The binder covers a patch of thioredoxin from Rubinisphaera brasiliensis where an exposed tryptophan, a cysteine and two prolines lead into a helix. Neighbouring loops extend this largely nonpolar surface, and charged side chains line its rim.

Target sequence: MAVKHANDSTFSQAVLQSNVPVLVDFHADWCPPCRMMDSTVNEIADELGPNADVVKVNVDDAQETAASYGIRSIPTFAVVHNGQVQTQLTGVVPKDQLLTELQRFTTM

Starting minibinder, 87 residues: DNLDKLVVKIMEGMGGSDDELAKKFASMDEDDARATLREYVAEYREEVEEVIEEDDDDDVDEERIEEVMEEIVDMILRYYLWIARNQ

A model of the two together, with the target as the first chain:
């Protein structure tokens, strides 16, 4: 499954209304540690396929969303299930840790 | 990607947490913050040269090295000022 993108106007549909758990990647284009995580995020999307969504949220295009979720550092990863944030992790996070948190809510 | 790894390595070498560094740079006049960052980045000049050599865009010369070093300063400052604004 390809990585999806959301902004302030599409966040609810892409993330909150999702029928599967969602890994949200709060990032910015100018953020080097964010860019270091791109391959990890793509791998997670490929590995879980239809069992989870991966949605990138650019904080420059989603300022209201970032503020409402208290995003104070980037990258920040949020696991969202049934419209509720289950966990948030900041910084360069190992793939296994992101998978572990996301898979708590998959039906696999 | 090699440039991003180098930038993160430089940031780790500065010491302190992201919150501490964000407060430090946000409390400084911009010219002083850039001068401080230039001192940190200068310690990695040889690594900057190596990253440029791996990038097939450009020849490595003094002007290109200085340009990339200033780009690194801009990236680091923007990162910490963003964190400070969102505290």

At the start, the binder's helix 1 lies against target Pro32, Pro33, Arg35 and Met36, while helix 4 runs past target Trp30 to the loop from Ile71 to Ile74. Each step makes one or more replacements in the template, the best design so far. All structures and binding outcomes here are predicted by computation, and none is measured.

## Step 1: Position 78

Q: What does Arg78 to Leu, in binder helix 4, do?

A: The design is predicted to bind worse. Both side chains rest against target Trp30, but binder Asp4 loses touch with target Pro32. Arginine may suit this spot because the acidic target Asp60 is nearby. The template stays.

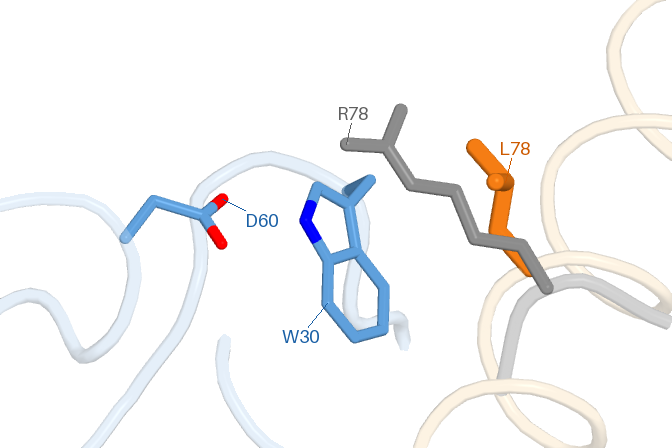
Arg78 to Leu near target Trp30 and Asp60, with the old side chain gray, the new one orange and target residues blue. In every panel, a dashed line is a polar contact in that particular model; the discussion ignores those that don't recur across predictions.

## Step 2: Positions 4 and 75

Q: What about Asp4 to Val in helix 1, with Met75 to Asp in helix 4?

A: Predicted affinity is far higher, and this becomes the template. Val4 gives up the salt bridge to target Arg35, but Asp75 forms its own and touches target Trp30, where methionine touched Pro32. Binder Arg78 also gains a salt bridge to target Asp60, while binder Tyr79 loses its hydrogen bond to the backbone of target Ile74. The new charge pairs plausibly help, though this step cannot separate the two replacements.

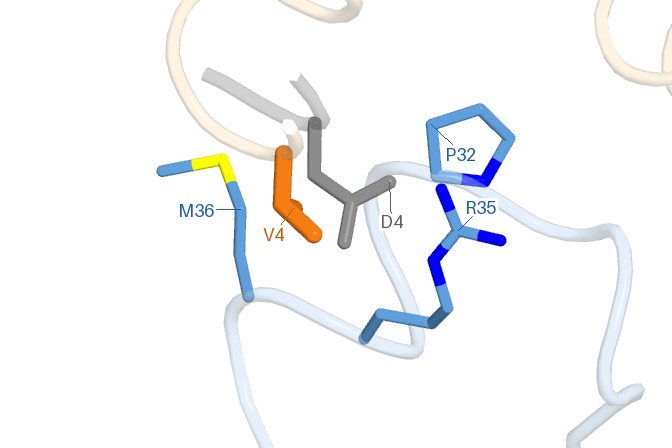
Asp4 to Val beside target Pro32, Arg35 and Met36.

## Step 3: Position 54

Q: Does Glu54 to Lys, in helix 3, matter?

A: Predicted binding is about the same, so the template keeps Glu54. Neither residue has a lasting contact with the target, which probably explains why reversing the charge is tolerated.

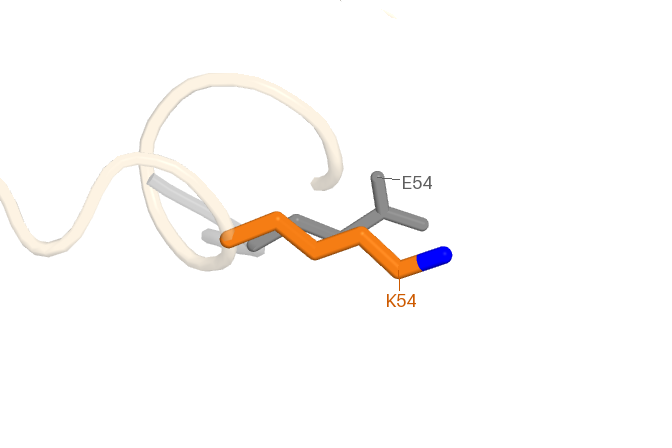
Glu54 to Lys, with no target residue close enough to draw.

## Step 4: Position 79

Q: How does Tyr79 to Leu, in helix 4, fare?

A: Predicted affinity is essentially unchanged, and the template stays. Leucine keeps tyrosine's contacts with target Trp30, Cys31 and Pro33, and trades Pro32 for Ile74. An aromatic ring appears dispensable if another nonpolar side chain covers similar ground.

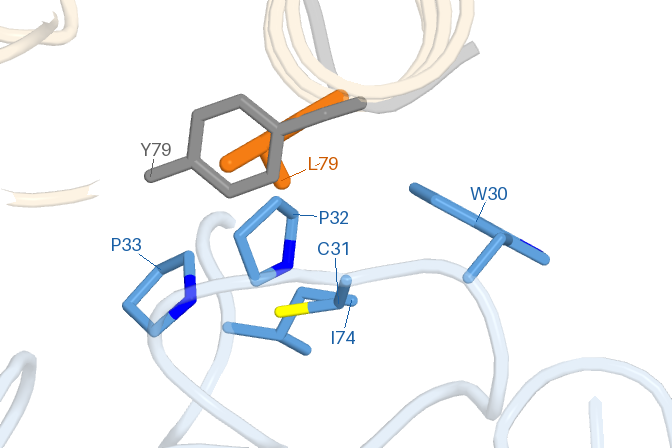
Tyr79 to Leu among target Trp30, Cys31, Pro32, Pro33 and Ile74.

## Step 5: Positions 75 and 87

Q: What follows from Asp75 to Glu, with Gln87 to Tyr at the binder's tail?

A: The predicted effect is strongly negative, and neither is kept. In the template, Asp75 pairs with target Arg35 and Gln87 grazes target Arg72. The variant cannot be placed reliably on the target, so there are no new contacts to show which replacement is responsible.

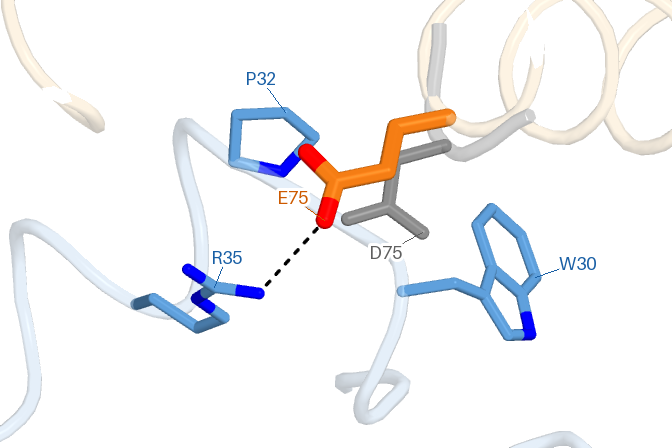
Asp75 to Glu near target Trp30, Pro32 and Arg35.

## Step 6: Position 4

Q: What happens with Val4 to Asp, restoring the starting residue?

A: The design is predicted to bind more tightly and becomes the template. Asp4 keeps valine's contacts with target Arg35 and Met36 and adds a salt bridge, so Arg35 now has two acidic partners. Binder Lys5 also gains target Met36, and binder Val8 gains target Pro33. Only Asp75 now differs from the start, so it earns the credit for the earlier gain.

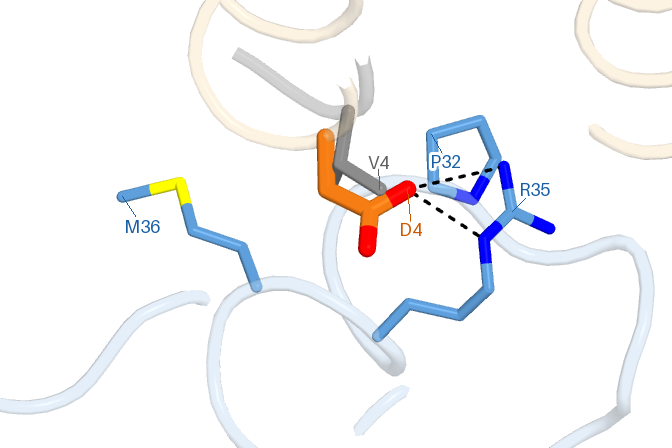
Val4 to Asp beside target Pro32, Arg35 and Met36.

## Step 7: Positions 14, 34, 71 and 79

Q: What comes of combining Met14 to Leu in helix 1, Arg34 to Lys in helix 3, and Glu71 to Lys and Tyr79 to Phe in helix 4?

A: This is a better predicted binder, and all four enter the template. Phe79, lacking tyrosine's hydroxyl, stays against target Trp30, Cys31 and Pro33 but leaves Pro32. Binder positions 14 and 34 remain off the interface, and Lys71 brings a positive charge near target Arg35, normally an unfavorable arrangement. The contacts do not explain the gain, and no single replacement can claim it.

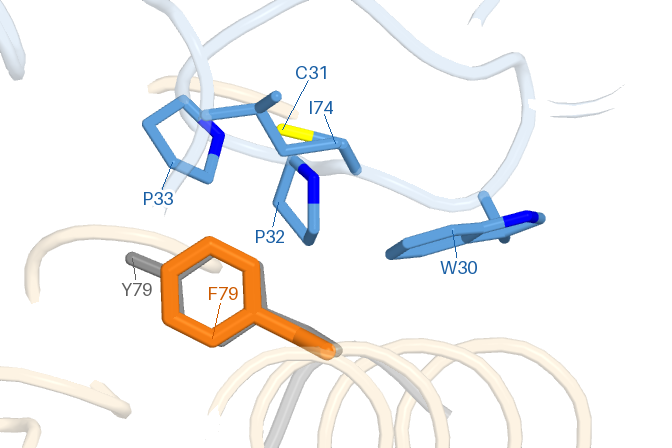
Tyr79 to Phe among target Trp30, Cys31, Pro32, Pro33 and Ile74.

## Step 8: Positions 8, 78, 86 and 87

Q: How does the binder respond to Val8 to Ile in helix 1, Arg78 to Gln and Asn86 to Gln in helix 4, and Gln87 to Arg?

A: Predicted affinity is lower, so the template stands. Ile8 and Gln86 touch the same target residues as their predecessors. Gln78, however, loses the salt bridge to target Asp60, and Arg87 swaps a hydrogen bond with target Arg72 for a close approach of two positive charges. Either change in charge could contribute.

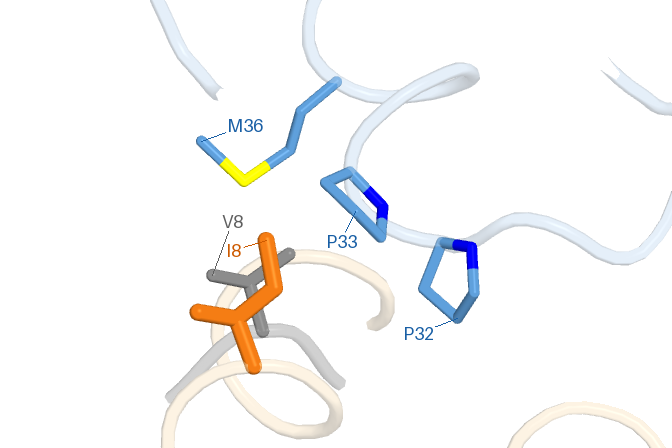
Val8 to Ile against target Pro32, Pro33 and Met36.

## Step 9: Positions 4 and 79

Q: What is the effect of Asp4 to His with Phe79 to Leu?

A: The predicted effect is neutral, and the template is retained. His4 loses the salt bridge to target Arg35 but adds contact with Pro32, while Leu79 trades target Cys31 for Ile74. Binder Lys71 also no longer sits close to Arg35, so gains and losses may cancel.

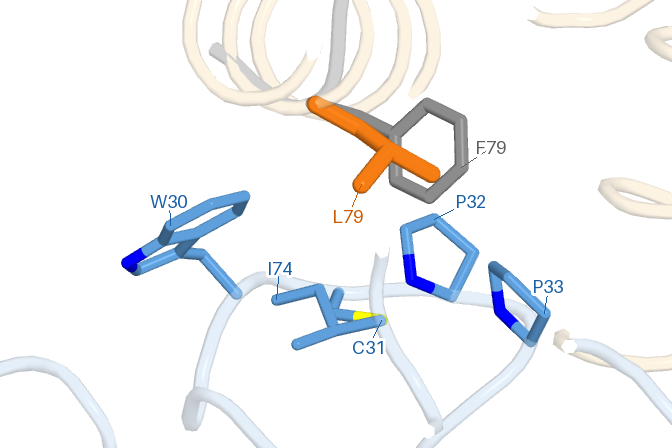
Phe79 to Leu among target Trp30, Cys31, Pro32, Pro33 and Ile74.

## Step 10: Position 41

Q: What does Val41 to Ile, in helix 3, do?

A: The design is predicted to bind about as well, and Val41 stays. Neither side chain steadily engages the target, so the extra carbon presumably has little to offer the interface.

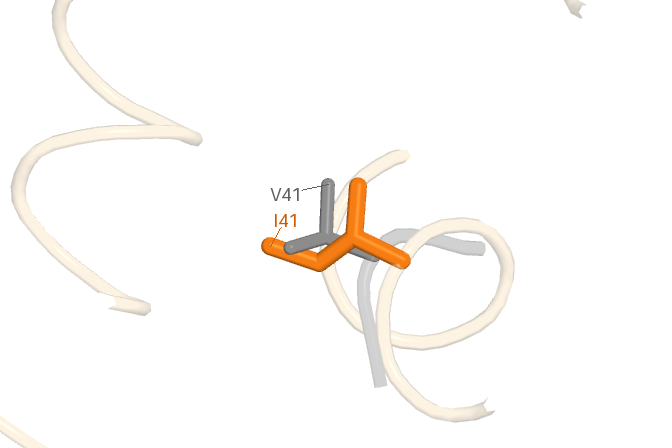
Val41 to Ile, with no target residue near enough to show.

## Step 11: Positions 11 and 79

Q: How about Met11 to Phe in helix 1, with Phe79 to Ile?

A: The result is a much poorer predicted binder and is set aside. Met11 lies against target Pro32 and Pro33, whereas Phe11 holds neither. Ile79 keeps only target Pro33, losing Trp30 and Cys31. Both newcomers are nonpolar, which suggests a problem of shape: phenylalanine is stiffer than methionine, and isoleucine branches nearer the backbone than the tolerated leucine.

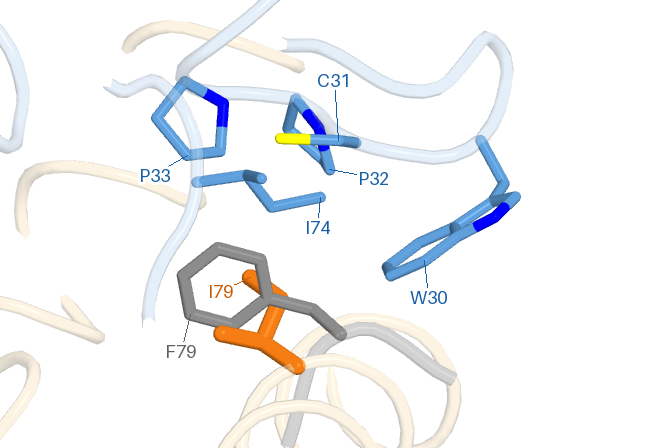
Phe79 to Ile near target Trp30, Cys31, Pro32, Pro33 and Ile74.

## Step 12: Positions 4 and 79

Q: Where do Asp4 to Glu and Phe79 to Asn lead?

A: The design is predicted to bind far more weakly, and the template stays. Glu4 preserves aspartate's contacts, including the salt bridge to target Arg35. Asn79 reaches only target Trp30, leaving Cys31 and Pro33. That makes the small, polar asparagine the likelier cause, although it is not tested alone.

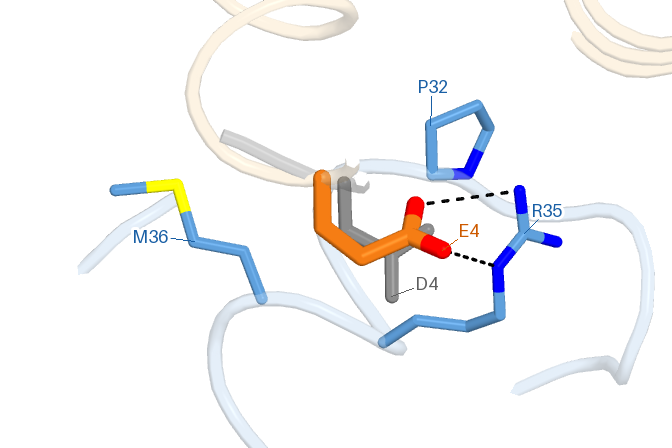
Asp4 to Glu beside target Pro32, Arg35 and Met36.

## Step 13: Positions 7 and 79

Q: What happens with Val7 to Tyr in helix 1 and Phe79 to Trp?

A: Predicted affinity is much lower, and both are dropped. Tyr7 still touches target Pro32. Trp79 gains a hydrogen bond to the backbone of target Ile74 but loses Pro33, and binder Asp4 and Lys5 both let go of target Met36. The added bulk may disturb how helix 1 sits.

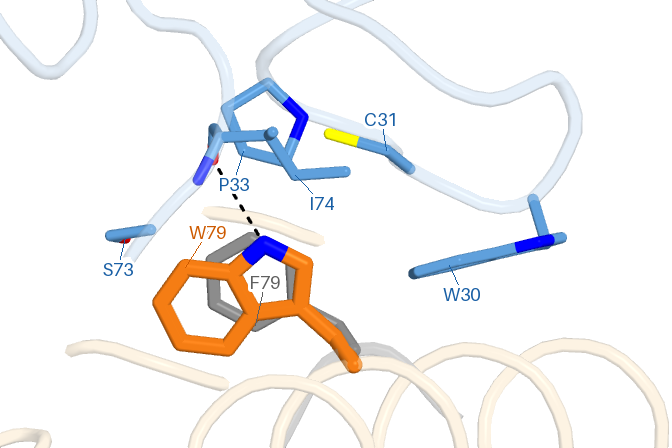
Phe79 to Trp among target Trp30, Cys31, Pro33, Ser73 and Ile74.

## Step 14: Positions 8, 71, 83 and 87

Q: How do Val8 to Ile, Lys71 to Gly, Ile83 to Asn and Gln87 to Leu fare together?

A: The design is predicted to bind far worse, so none carries forward. Ile8 keeps valine's contacts. Near the end of helix 4, Asn83 only brushes the target loop where Ile83 rested on Ser73. Leu87 loses the hydrogen bond to target Arg72, though binder Asn86 gains one to that residue's backbone. Gly71 removes the positive charge near target Arg35, but glycine can destabilize a helix. Some contacts with target Pro32 and Met36 also disappear, so the cause may be shared.

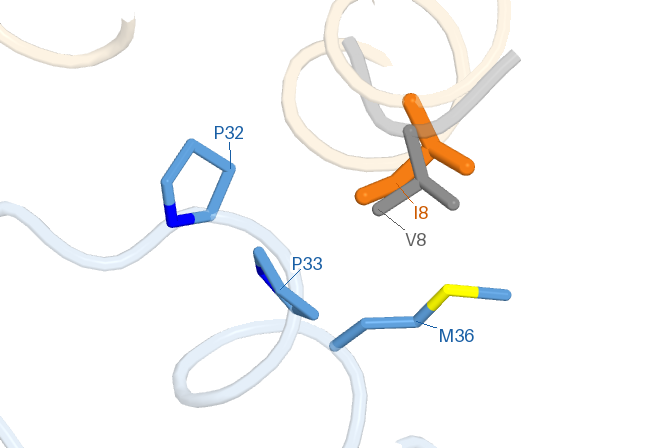
Val8 to Ile beside target Pro32, Pro33 and Met36.

## Step 15: Positions 78 and 79

Q: What about the neighbouring replacements Arg78 to Tyr and Phe79 to His?

A: The predicted effect is large and negative, leaving the template as it is. Tyr78 stays against target Trp30 but cannot form the salt bridge to Asp60. His79 is more polar than phenylalanine and loses target Cys31. Both changes may count.

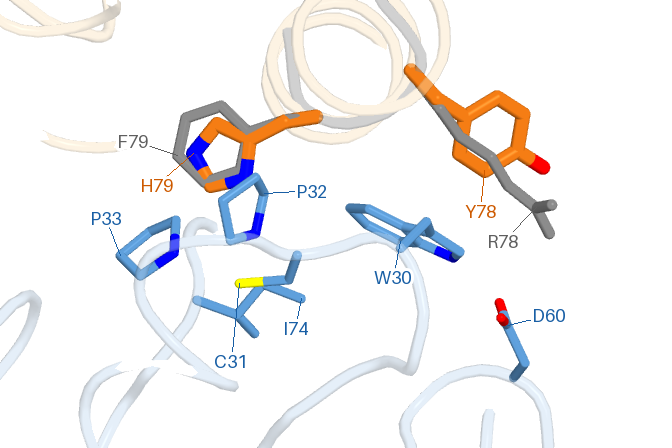
Arg78 to Tyr and Phe79 to His near target Trp30, Cys31, Pro33 and Asp60.

## Step 16: Positions 83 and 87

Q: What do Ile83 to Lys and Gln87 to Pro do?

A: The design is predicted to bind more weakly and is not adopted. Lys83 exchanges isoleucine's packing against target Ser73 for a hydrogen bond to the backbone of target Arg72. Pro87 still hydrogen bonds to Arg72, using its own backbone. These polar contacts may not repay the lost packing.

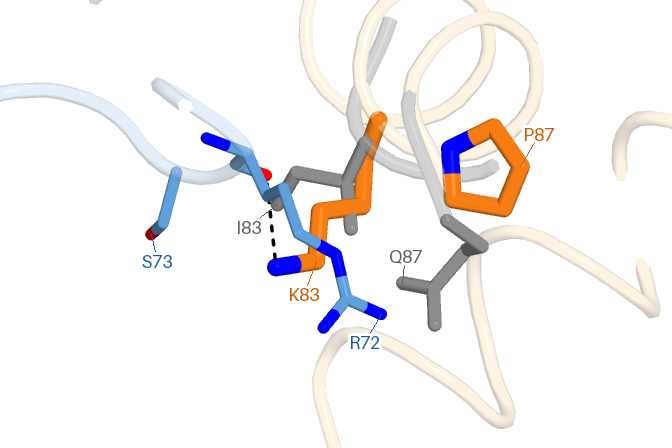
Ile83 to Lys and Gln87 to Pro beside target Arg72 and Ser73.

## What the predictions favor

The best design is the template from step 7, a far better predicted binder than the start. It carries Met14 to Leu, Arg34 to Lys, Glu71 to Lys, Met75 to Asp and Tyr79 to Phe.

Final sequence: DNLDKLVVKIMEGLGGSDDELAKKFASMDEDDAKATLREYVAEYREEVEEVIEEDDDDDVDEERIEEVMEKIVDDILRFYLWIARNQ

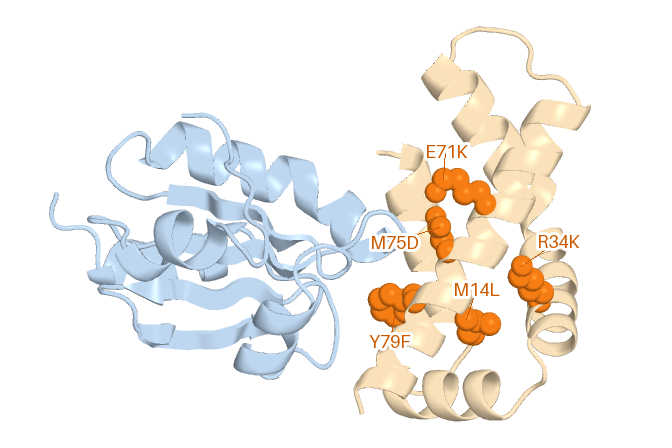
The whole final complex, with the target pale blue, the binder pale orange and side chains that differ from the start as orange spheres.

The predictions favor a closely fitted nonpolar centre with complementary charges around it. The clearest evidence is for aspartates at binder positions 75 and 4, both paired with target Arg35. Binder Arg78 lies against target Trp30 and pairs with Asp60, and every design that replaces it has lower predicted affinity.

In the centre, binder position 79 accommodates phenylalanine, tyrosine or leucine against target Trp30 and Pro33, while binder Val7, Val8 and Met11 cover the target's two prolines. Along the target's loops, binder Trp82 makes broad contact, though it is never varied. Binder Ile83 and Gln87 add packing against target Ser73 and a hydrogen bond to target Arg72.

The remaining cautions come from combined replacements and are less certain. The predictions disfavor designs with isoleucine, asparagine, histidine or tryptophan at binder position 79, aromatic rings at 7 or 11, polar side chains at 83, or Glu75 together with Tyr87.